# Reading a minibinder interface on bacterial 2-C-methyl-D-erythritol 2,4-cyclodiphosphate synthase

One glutamate stands out at this site: it is the only acidic residue in a patch made mostly of small and aliphatic side chains, with a histidine and an arginine nearby. The target is 2-C-methyl-D-erythritol 2,4-cyclodiphosphate synthase, a bacterial enzyme of isoprenoid precursor synthesis. The binder is a 90-residue minibinder.

Target sequence: MSLLLRVGIGYDSHRFGEGGPMRLGGIDIPSDRHCAGHSDGDAICHAVTDALLGAAGLGDIGEMFPDTDAANKGKDSVVMLEAAVSRLHAAGWRVGNVDITVITQQPKIGPHRAAMRDRLATVLGVNSTEVFVKGKTNEGLGWIGREEGLGVIATATILAIGSSTL

Starting binder sequence: GKVNIKLKIRVKLESGEVKEYDYSEAEEYTEIELKPGEKYEKDDLTVTAKEREIGVKVTIKYKNLDLRLLIPVEGKKVKKVTVEVVVIEN

Predicted structure:
Amino acid sequence: MSLLLRVGIGYDSHRFGEGGPMRLGGIDIPSDRHCAGHSDGDAICHAVTDALLGAAGLGDIGEMFPDTDAANKGKDSVVMLEAAVSRLHAAGWRVGNVDITVITQQPKIGPHRAAMRDRLATVLGVNSTEVFVKGKTNEGLGWIGREEGLGVIATATILAIGSSTL
Amino acid sequence: GKVNIKLKIRVKLESGEVKEYDYSEAEEYTEIELKPGEKYEKDDLTVTAKEREIGVKVTIKYKNLDLRLLIPVEGKKVKKVTVEVVVIEN
């Protein structure tokens, strides 16, 4: 078993649909649009799930929550993330830190950062100081600039339980 | 200094099945048995076990250490949790 940490990366994107609220980072944000998809559309939770599963070598969100399984239709992305964290713990890993970049014209991320950090930290079993969320507008370029949707990049570290220092 | 732990967790289900998680090895452990909802407190060590929809949450706190684990139980009812723990400072 590694003495150290492992690193994972996740990416997710969603097109926008009409009408809010927008589910992002485990919270509802007032908005005139939402992230469309099979779940509640929370691209932050999805990217973080992939980062964690990838770090542990346990697969990805699509393998754990296949779209073809009716039980996953409309599923709360926070519940999906919580299940991934539980799988991490069973495999001997715990979450270290998570750093999240949301690439979007709207909504602005800054006003919601603290609430997102608190919500995600609770789900991940860490302190809010181990989670950061930041936004970028992609300089108004491309499909993000045209406000067709948003993208999220998440990185995560994981630490071995029981033999790691904090 | 730094605080490290050596840890084993056993989850006994009402079916009689036992799930074992041996995260590390030590020569001797403090053995703590908890039913869901119970708390152990002695000196600076606090251990809790709480049933959640998707697992049993086991929290181990010692000074600035706050380890929060969600042990999967596959929707099954938990009878008790046994935590074997040794806290090592430095």
């Amino acid at each position: 078993m590694s003495l150290l940490l492992r690193v994972g990366i996740g990416y997710d994107s969603h097109r926008f649909g009409e009408g809010g609220p927008m589910r992002l980072g485990g919270i509802d944000i007032p908005s005139d649009r939402h992230c469309a998809g099979h779940s509640d559309g929370d691209a932050i939770c999805h990217a973080v799930t992939d980062a964690l599963l990838g770090a542990a070598g346990l697969g990805d969100i699509g393998e754990m929550f296949p779209d073809t399984d009716a039980a996953n239709k409309g599923k709360d992305s926070v519940v999906m993330l919580e299940a991934a964290v539980s799988r991490l713990h069973a495999a001997g890993w715990r979450v270290g830190n998570v750093d999240i970049t949301v690439i979007t014209q709207q909504p602005k991320i800054g006003p919601h950062r603290a609430a997102m950090r608190d919500r995600l930290a609770t789900v991940l079993g860490v302190n809010s100081t181990e989670v950061f969320v930041k936004g970028k507008t992609n300089e108004g370029l491309g499909w993000i600039g045209r406000e067709e949707g948003l993208g999220v990049i998440a990185t995560a570290t994981i630490l071995a339980i029981g033999s790691s220092t904090l | 200094g730094k605080v490290n732990i050596k840890l084993k967790i056993r989850v006994k289900l009402e079916s009689g099945e036992v799930k074992e998680y041996d995260y590390s090895e030590a020569e001797e452990y403090t053995e703590i048995e908890l039913k869901p909802g119970e708390k152990y407190e002695k000196d600076d060590l606090t251990v809790t076990a709480k049933e959640r929809e998707i697992g049993v949450k086991v929290t181990i706190k010692y000074k600035n250490l706050d380890l929060r684990l969600l042990i999967p139980v596959e929707g099954k009812k938990v009878k008790k949790v046994t935590v074997e723990v040794v806290v090592i400072e430095n």

That glutamate is target Glu82. In the starting model, binder Arg52 formed a salt bridge with it, while Ile54 and Leu70 lay against the same helix. Binder Tyr23 and Leu69 covered target His89 and Ile161, and Arg68 reached the loop at Gly125, Val126 and Asn127. Binder strand 1 ran near the target's C-terminal stretch, Gly162 to Leu166, with only light contact.

The structures are models, and whether each change helped or hurt binding was likewise computed, never checked at the bench. Each design below was compared with the baseline, the best design up to that point.

## 1. p.Ser24Leu

Ser24 sat in a binder loop and had no lasting contact with the target. The substitution swapped a small polar side chain for a larger, greasy one.

The calculation gave a large predicted loss, so the baseline kept Ser24. Leu24 did gain a contact, resting against target Gly162, so the contacts alone don't explain the result. An added hydrophobic touch was evidently no guarantee of a better score.

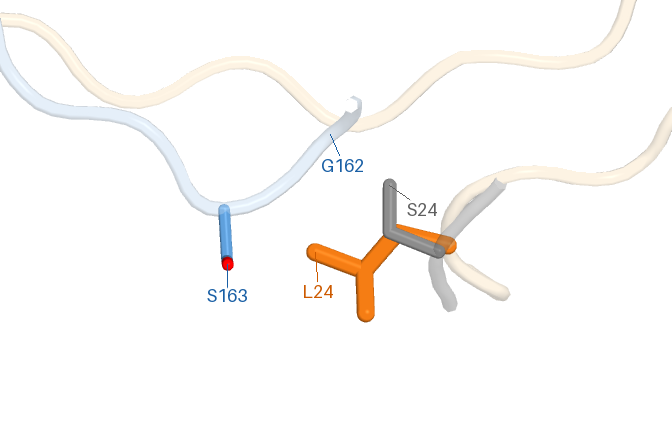
Close-up of p.Ser24Leu with target Gly162 and Ser163; the old side chain is gray, the new one orange and the target's residues blue. Here and below, any dashes link polar atoms that lie close in one sampled model; a bond that most other predictions lack is treated as absent in the text.

## 2. p.Ser24Thr, p.Leu65Met, p.Leu69Ile and p.Leu70Phe

Three of these four positions were on strand 7. Leu65 only grazed target Leu166. Leu69 packed against His89 and Ile161, and Leu70 against Glu82 and Ser86, while the backbone of Leu70 hydrogen-bonded to Ser86 and His89. Ser24 again had no stable partner.

Predicted binding was far weaker, and the baseline stood. The model gave no reliable placement for the new side chains. One possible reason is that the altered shapes at 69 and 70 fitted the helix poorly, but the four changes came together and can't be separated here.

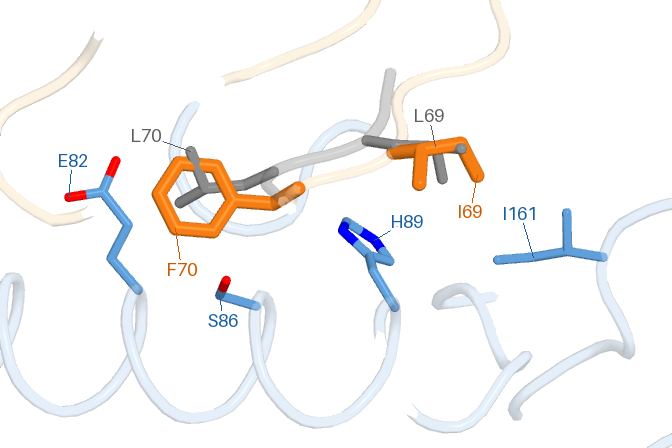
Close-up of p.Leu70Phe and p.Leu69Ile, laid onto the earlier design's pose, with target Glu82, Ser86, His89 and Ile161.

## 3. p.Tyr23Ser

Tyr23, in a binder loop, did two jobs: its side chain hydrogen-bonded to the backbone of target His89, and it packed against Gly92 and Ile161.

This substitution was strongly disfavored by the calculation, and Tyr23 stayed. No trustworthy pose came out for Ser23. Serine keeps a hydroxyl but is much smaller and has no aromatic ring, so it probably could not replace the tyrosine's packing.

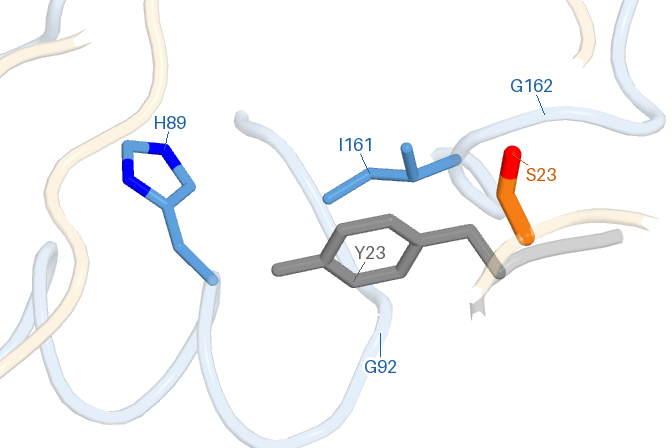
Close-up of p.Tyr23Ser, laid onto the earlier design's pose, with target His89, Gly92, Ile161 and Gly162.

## 4. p.Leu65Met

Here one of the earlier strand 7 changes was tested by itself. Leu65 made only a glancing contact with target Leu166.

Predicted affinity was essentially unchanged, and the baseline kept leucine. Met65 had no lasting contact with the target. Both side chains are hydrophobic and similar in size, which may be why the swap mattered so little.

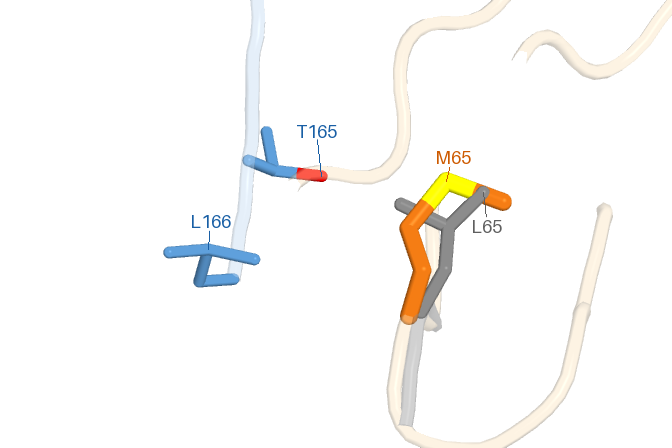
Close-up of p.Leu65Met with target Thr165 and Leu166.

## 5. p.Tyr21Phe

Tyr21, on strand 2, packed against target Ala90. The substitution removed its hydroxyl and kept the ring.

The design scored level with the baseline, which was left as it was. Phe21 still packed against Ala90, suggesting that the ring mattered here more than the hydroxyl.

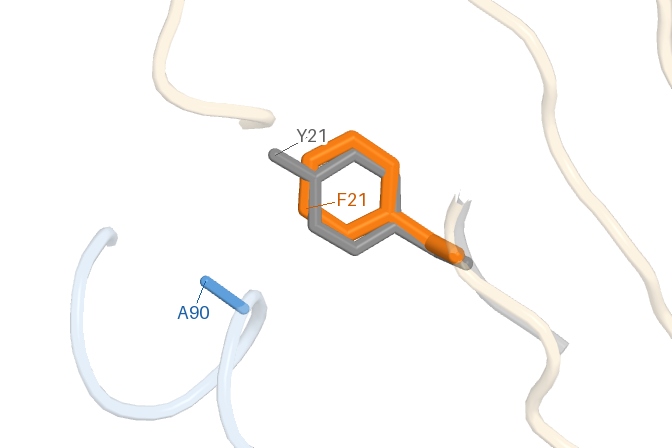
Close-up of p.Tyr21Phe with target Ala90.

## 6. p.Ile5Asn, p.Lys6His, p.Arg52Lys and p.Leu65Trp

On strand 1, Ile5 brushed target Gly162 and Ser163, and Lys6 had no stable contact. Arg52, on strand 5, held the salt bridge with Glu82. Leu65 still only grazed Leu166.

The combination scored below the baseline and was dropped. Lys52 kept the salt bridge, as its positive charge would allow, so losing that interaction can't be the explanation. Asn5 touched only Gly162, and neither His6 nor Trp65 found a steady partner. Which change did the damage is unresolved.

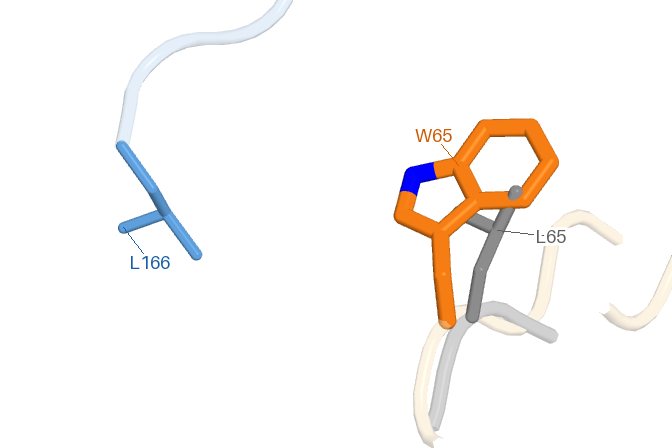
Close-up of p.Leu65Trp with target Leu166.

## 7. p.Leu7Ile, p.Tyr21Trp, p.Arg68Lys and p.Leu69Asn

Leu7 lightly touched target Ile161, Tyr21 packed on Ala90, and Leu69 packed on His89 and Ile161. Arg68 packed on Gly125 and Val126, and its side chain hydrogen-bonded to Asn127 and to the backbone of Val126.

A large predicted loss followed, and none of the four was kept. The new side chains could not be placed with confidence. Polar Asn69 is a plausible contributor, since it replaced a hydrophobic side chain facing Ile161, but the set doesn't isolate it.

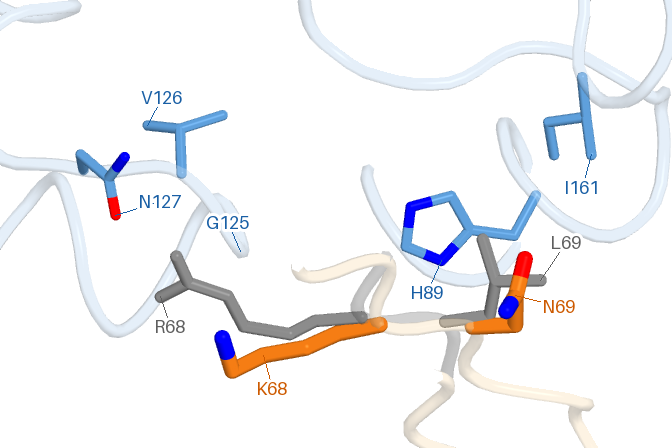
Close-up of p.Arg68Lys and p.Leu69Asn, laid onto the earlier design's pose, with target His89, Gly125, Val126, Asn127 and Ile161.

## 8. p.Leu65Ser

Position 65 came up again, this time with a small polar residue in place of the leucine that just grazed target Leu166.

Predicted binding was stronger, and Ser65 entered the baseline. Ser65 packed on Leu166, and strand 1 engaged too: the backbone of Val3 hydrogen-bonded with that of Leu166, Ile5 packed on Leu166, and the Lys6 side chain hydrogen-bonded to the backbone of Gly162. The smaller side chain may have let the two chains sit closer.

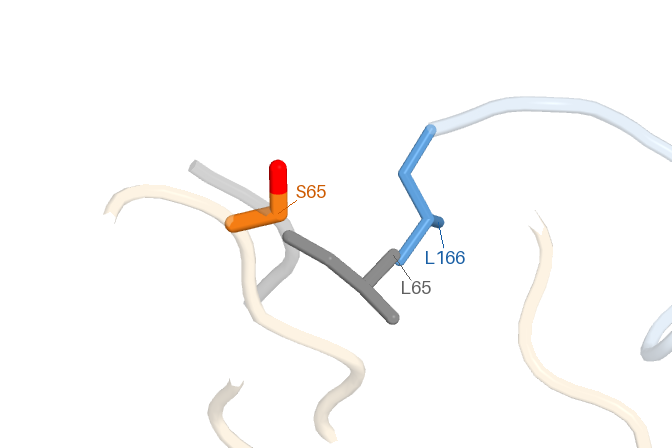
Close-up of p.Leu65Ser with target Leu166.

## 9. p.Arg68Thr

In the new baseline, Arg68 still packed on target Gly125 and Val126 and hydrogen-bonded to Asn127.

The substitution brought a predicted loss, so Arg68 remained. Thr68 merely brushed His89, and binder Lys2 lost its packing on Thr165. Threonine is shorter and uncharged, and probably couldn't reach the loop that arginine had covered.

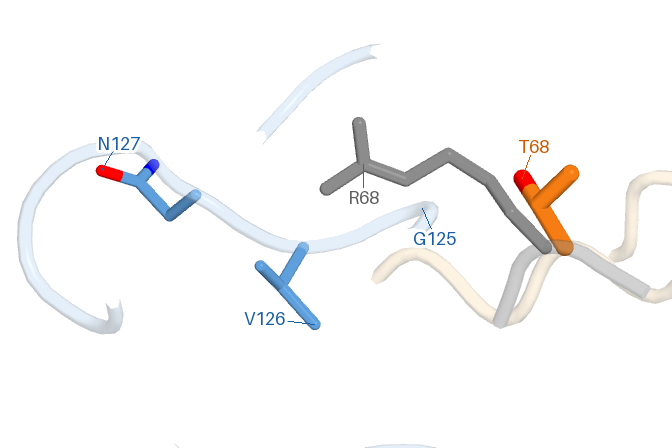
Close-up of p.Arg68Thr with target Gly125, Val126 and Asn127.

## 10. p.Lys6Tyr

Lys6, on strand 1, now had its side-chain hydrogen bond to the backbone of target Gly162.

Tyrosine was disfavored by the calculation, and the baseline kept lysine. Tyr6 made no stable contact with the target. The lost hydrogen bond may be part of the reason.

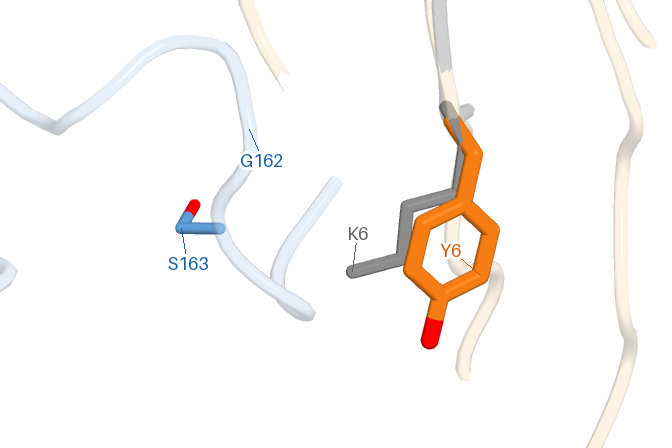
Close-up of p.Lys6Tyr with target Gly162 and Ser163.

## 11. p.Lys2Ser, p.Tyr21Phe, p.Leu67Gln and p.Pro72Leu

Lys2 packed on target Thr165, Tyr21 and Pro72 on Ala90, and Leu67, on strand 7, on Leu166.

Predicted affinity was much lower, and the baseline didn't move. The whole pose shifted. Gln67 hydrogen-bonded to Arg94 and to the backbone of Gly162, Leu72 moved to Ser86, and Phe21 stayed on Ala90. Ile5 lost Leu166, and Lys6 lost its hydrogen bond. New polar contacts evidently didn't compensate, though no single change can be blamed; p.Tyr21Phe had been neutral alone, in the earlier baseline.

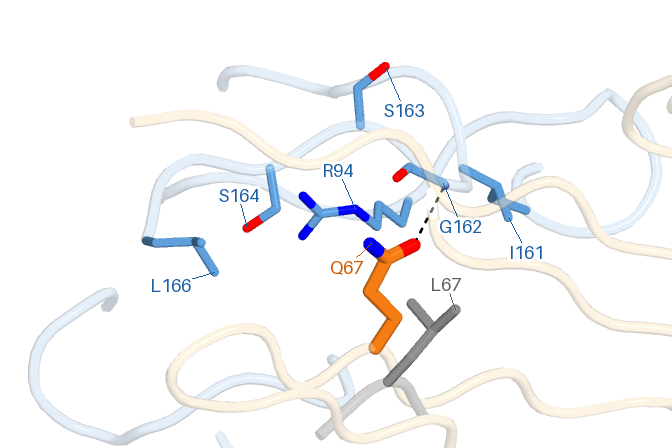
Close-up of p.Leu67Gln with target Arg94, Ile161, Gly162, Ser163, Ser164 and Leu166.

## 12. p.Ile5Arg

Ile5, in the middle of strand 1, packed on target Leu166.

The result was a large predicted loss, and isoleucine stayed. Arg5 was hardly idle: it hydrogen-bonded to the backbone of Gly162 and Ser163 and packed along Gly162 to Ser164. But the contacts of Lys2, Val3 and Lys6 with the same stretch disappeared. A long, charged side chain probably suited this spot beside Leu166 less well than a compact hydrophobic one.

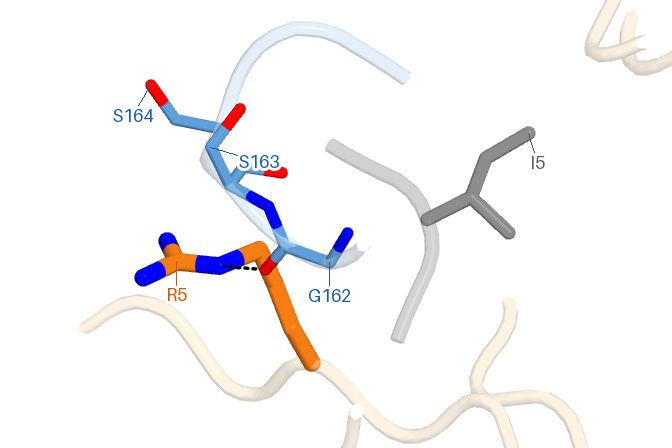
Close-up of p.Ile5Arg, with the old binder laid onto the new pose, and target Gly162, Ser163 and Ser164.

## 13. p.Ile71Arg

Ile71, on strand 7, had only slight contact with target Ser86.

Even so, predicted binding was far weaker, and the baseline kept Ile71. Arg71 had no dependable pose. So small a contact doesn't account for so large a drop; the added charge and bulk may simply have been poorly tolerated there.

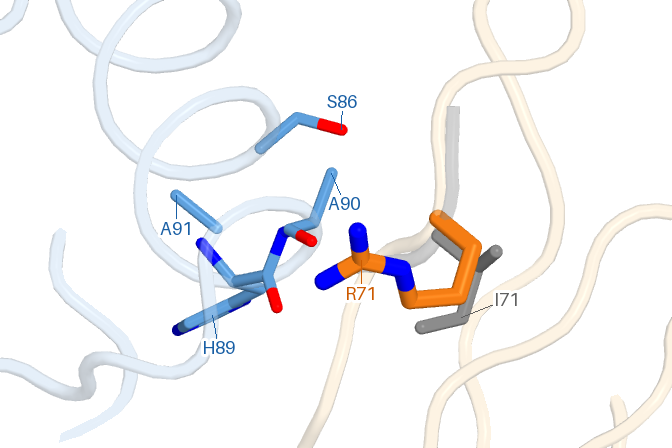
Close-up of p.Ile71Arg, laid onto the earlier design's pose, with target Ser86, His89, Ala90 and Ala91.

## 14. p.Lys2Pro, p.Asn4Leu, p.Ile54Leu and p.Leu67Met

Lys2 packed on target Thr165, and Asn4 only skimmed Gly162 to Thr165. Ile54 packed on Glu82 and Ala83, and Leu67 on Leu166.

This design scored above the baseline, and all four substitutions were carried forward. Pro2 and Leu54 kept the old contacts. Leu4 packed on Ser163 and Ser164, and Met67 spread across Arg94, Ile161 and Leu166. The Lys6 hydrogen bond to Gly162 was lost, so the gain came in spite of that. Extra hydrophobic contact from Leu4 and Met67 is a likely reason, but the four weren't tested apart.

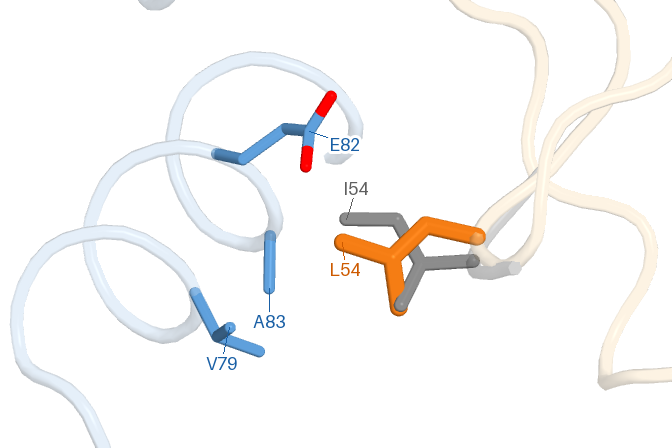
Close-up of p.Ile54Leu with target Val79, Glu82 and Ala83.

## 15. p.Val3Ala

Val3, on strand 1, contacted the target through its backbone, which hydrogen-bonded with that of Leu166.

Predicted affinity barely moved, and valine stayed. Ala3 kept the backbone hydrogen bond, as a change of side chain can allow. Nearby, Ile5 gained a backbone hydrogen bond with Ser164 and Tyr62 packed on Leu166, while Leu4 lost Ser164 and Met67 lost Ile161.

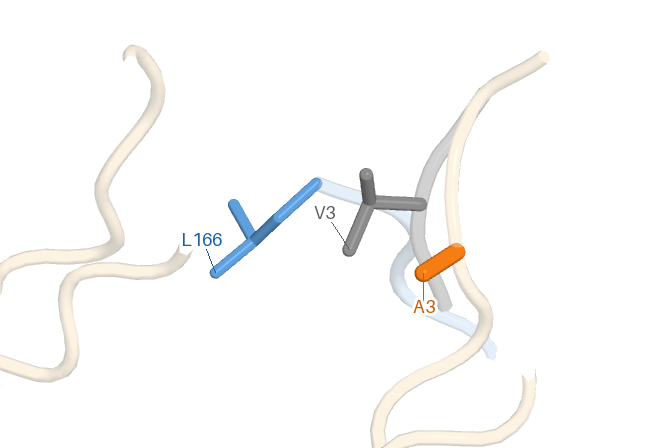
Close-up of p.Val3Ala with target Leu166.

## The final design

The best design overall was the one from section 14. It carries p.Lys2Pro, p.Asn4Leu, p.Ile54Leu, p.Leu65Ser and p.Leu67Met, and its predicted binding was stronger than the start's.

Final binder sequence: GPVLIKLKIRVKLESGEVKEYDYSEAEEYTEIELKPGEKYEKDDLTVTAKERELGVKVTIKYKNSDMRLLIPVEGKKVKKVTVEVVVIEN

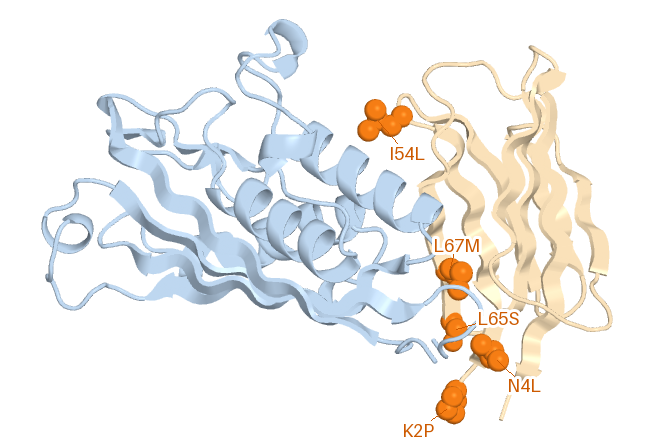
The whole final complex, with the target pale blue, the binder pale orange and the side chains that differ from the start shown as orange spheres.

## What this target wants from a binder

Around target His89, Gly92 and Ile161, the predictions favored an aromatic residue with a hydroxyl at position 23; serine was the only alternative tried. Position 21 needed a ring against Ala90, and phenylalanine did as well as tyrosine when tested alone. Leucines at 69 and 70 remained in every favored design, although their replacements were only tried in groups.

The loop at Gly125 to Asn127 called for a long, positively charged side chain at position 68. Threonine lost predicted affinity, and lysine was never tested by itself. Glu82 wanted a positive charge at 52, where lysine also kept the salt bridge.

Along Gly162 to Leu166, the predictions favored a small residue at 65 and a compact hydrophobic one at 5. Leucine at 4 and methionine at 67 look promising, but they arrived with two other changes, so their individual worth is uncertain.

What to avoid, by the same predictions, is arginine at 5 or 71 and leucine at 24. Several of the disfavored designs gained contacts, so a new contact is worth little if it disturbs the ones around it.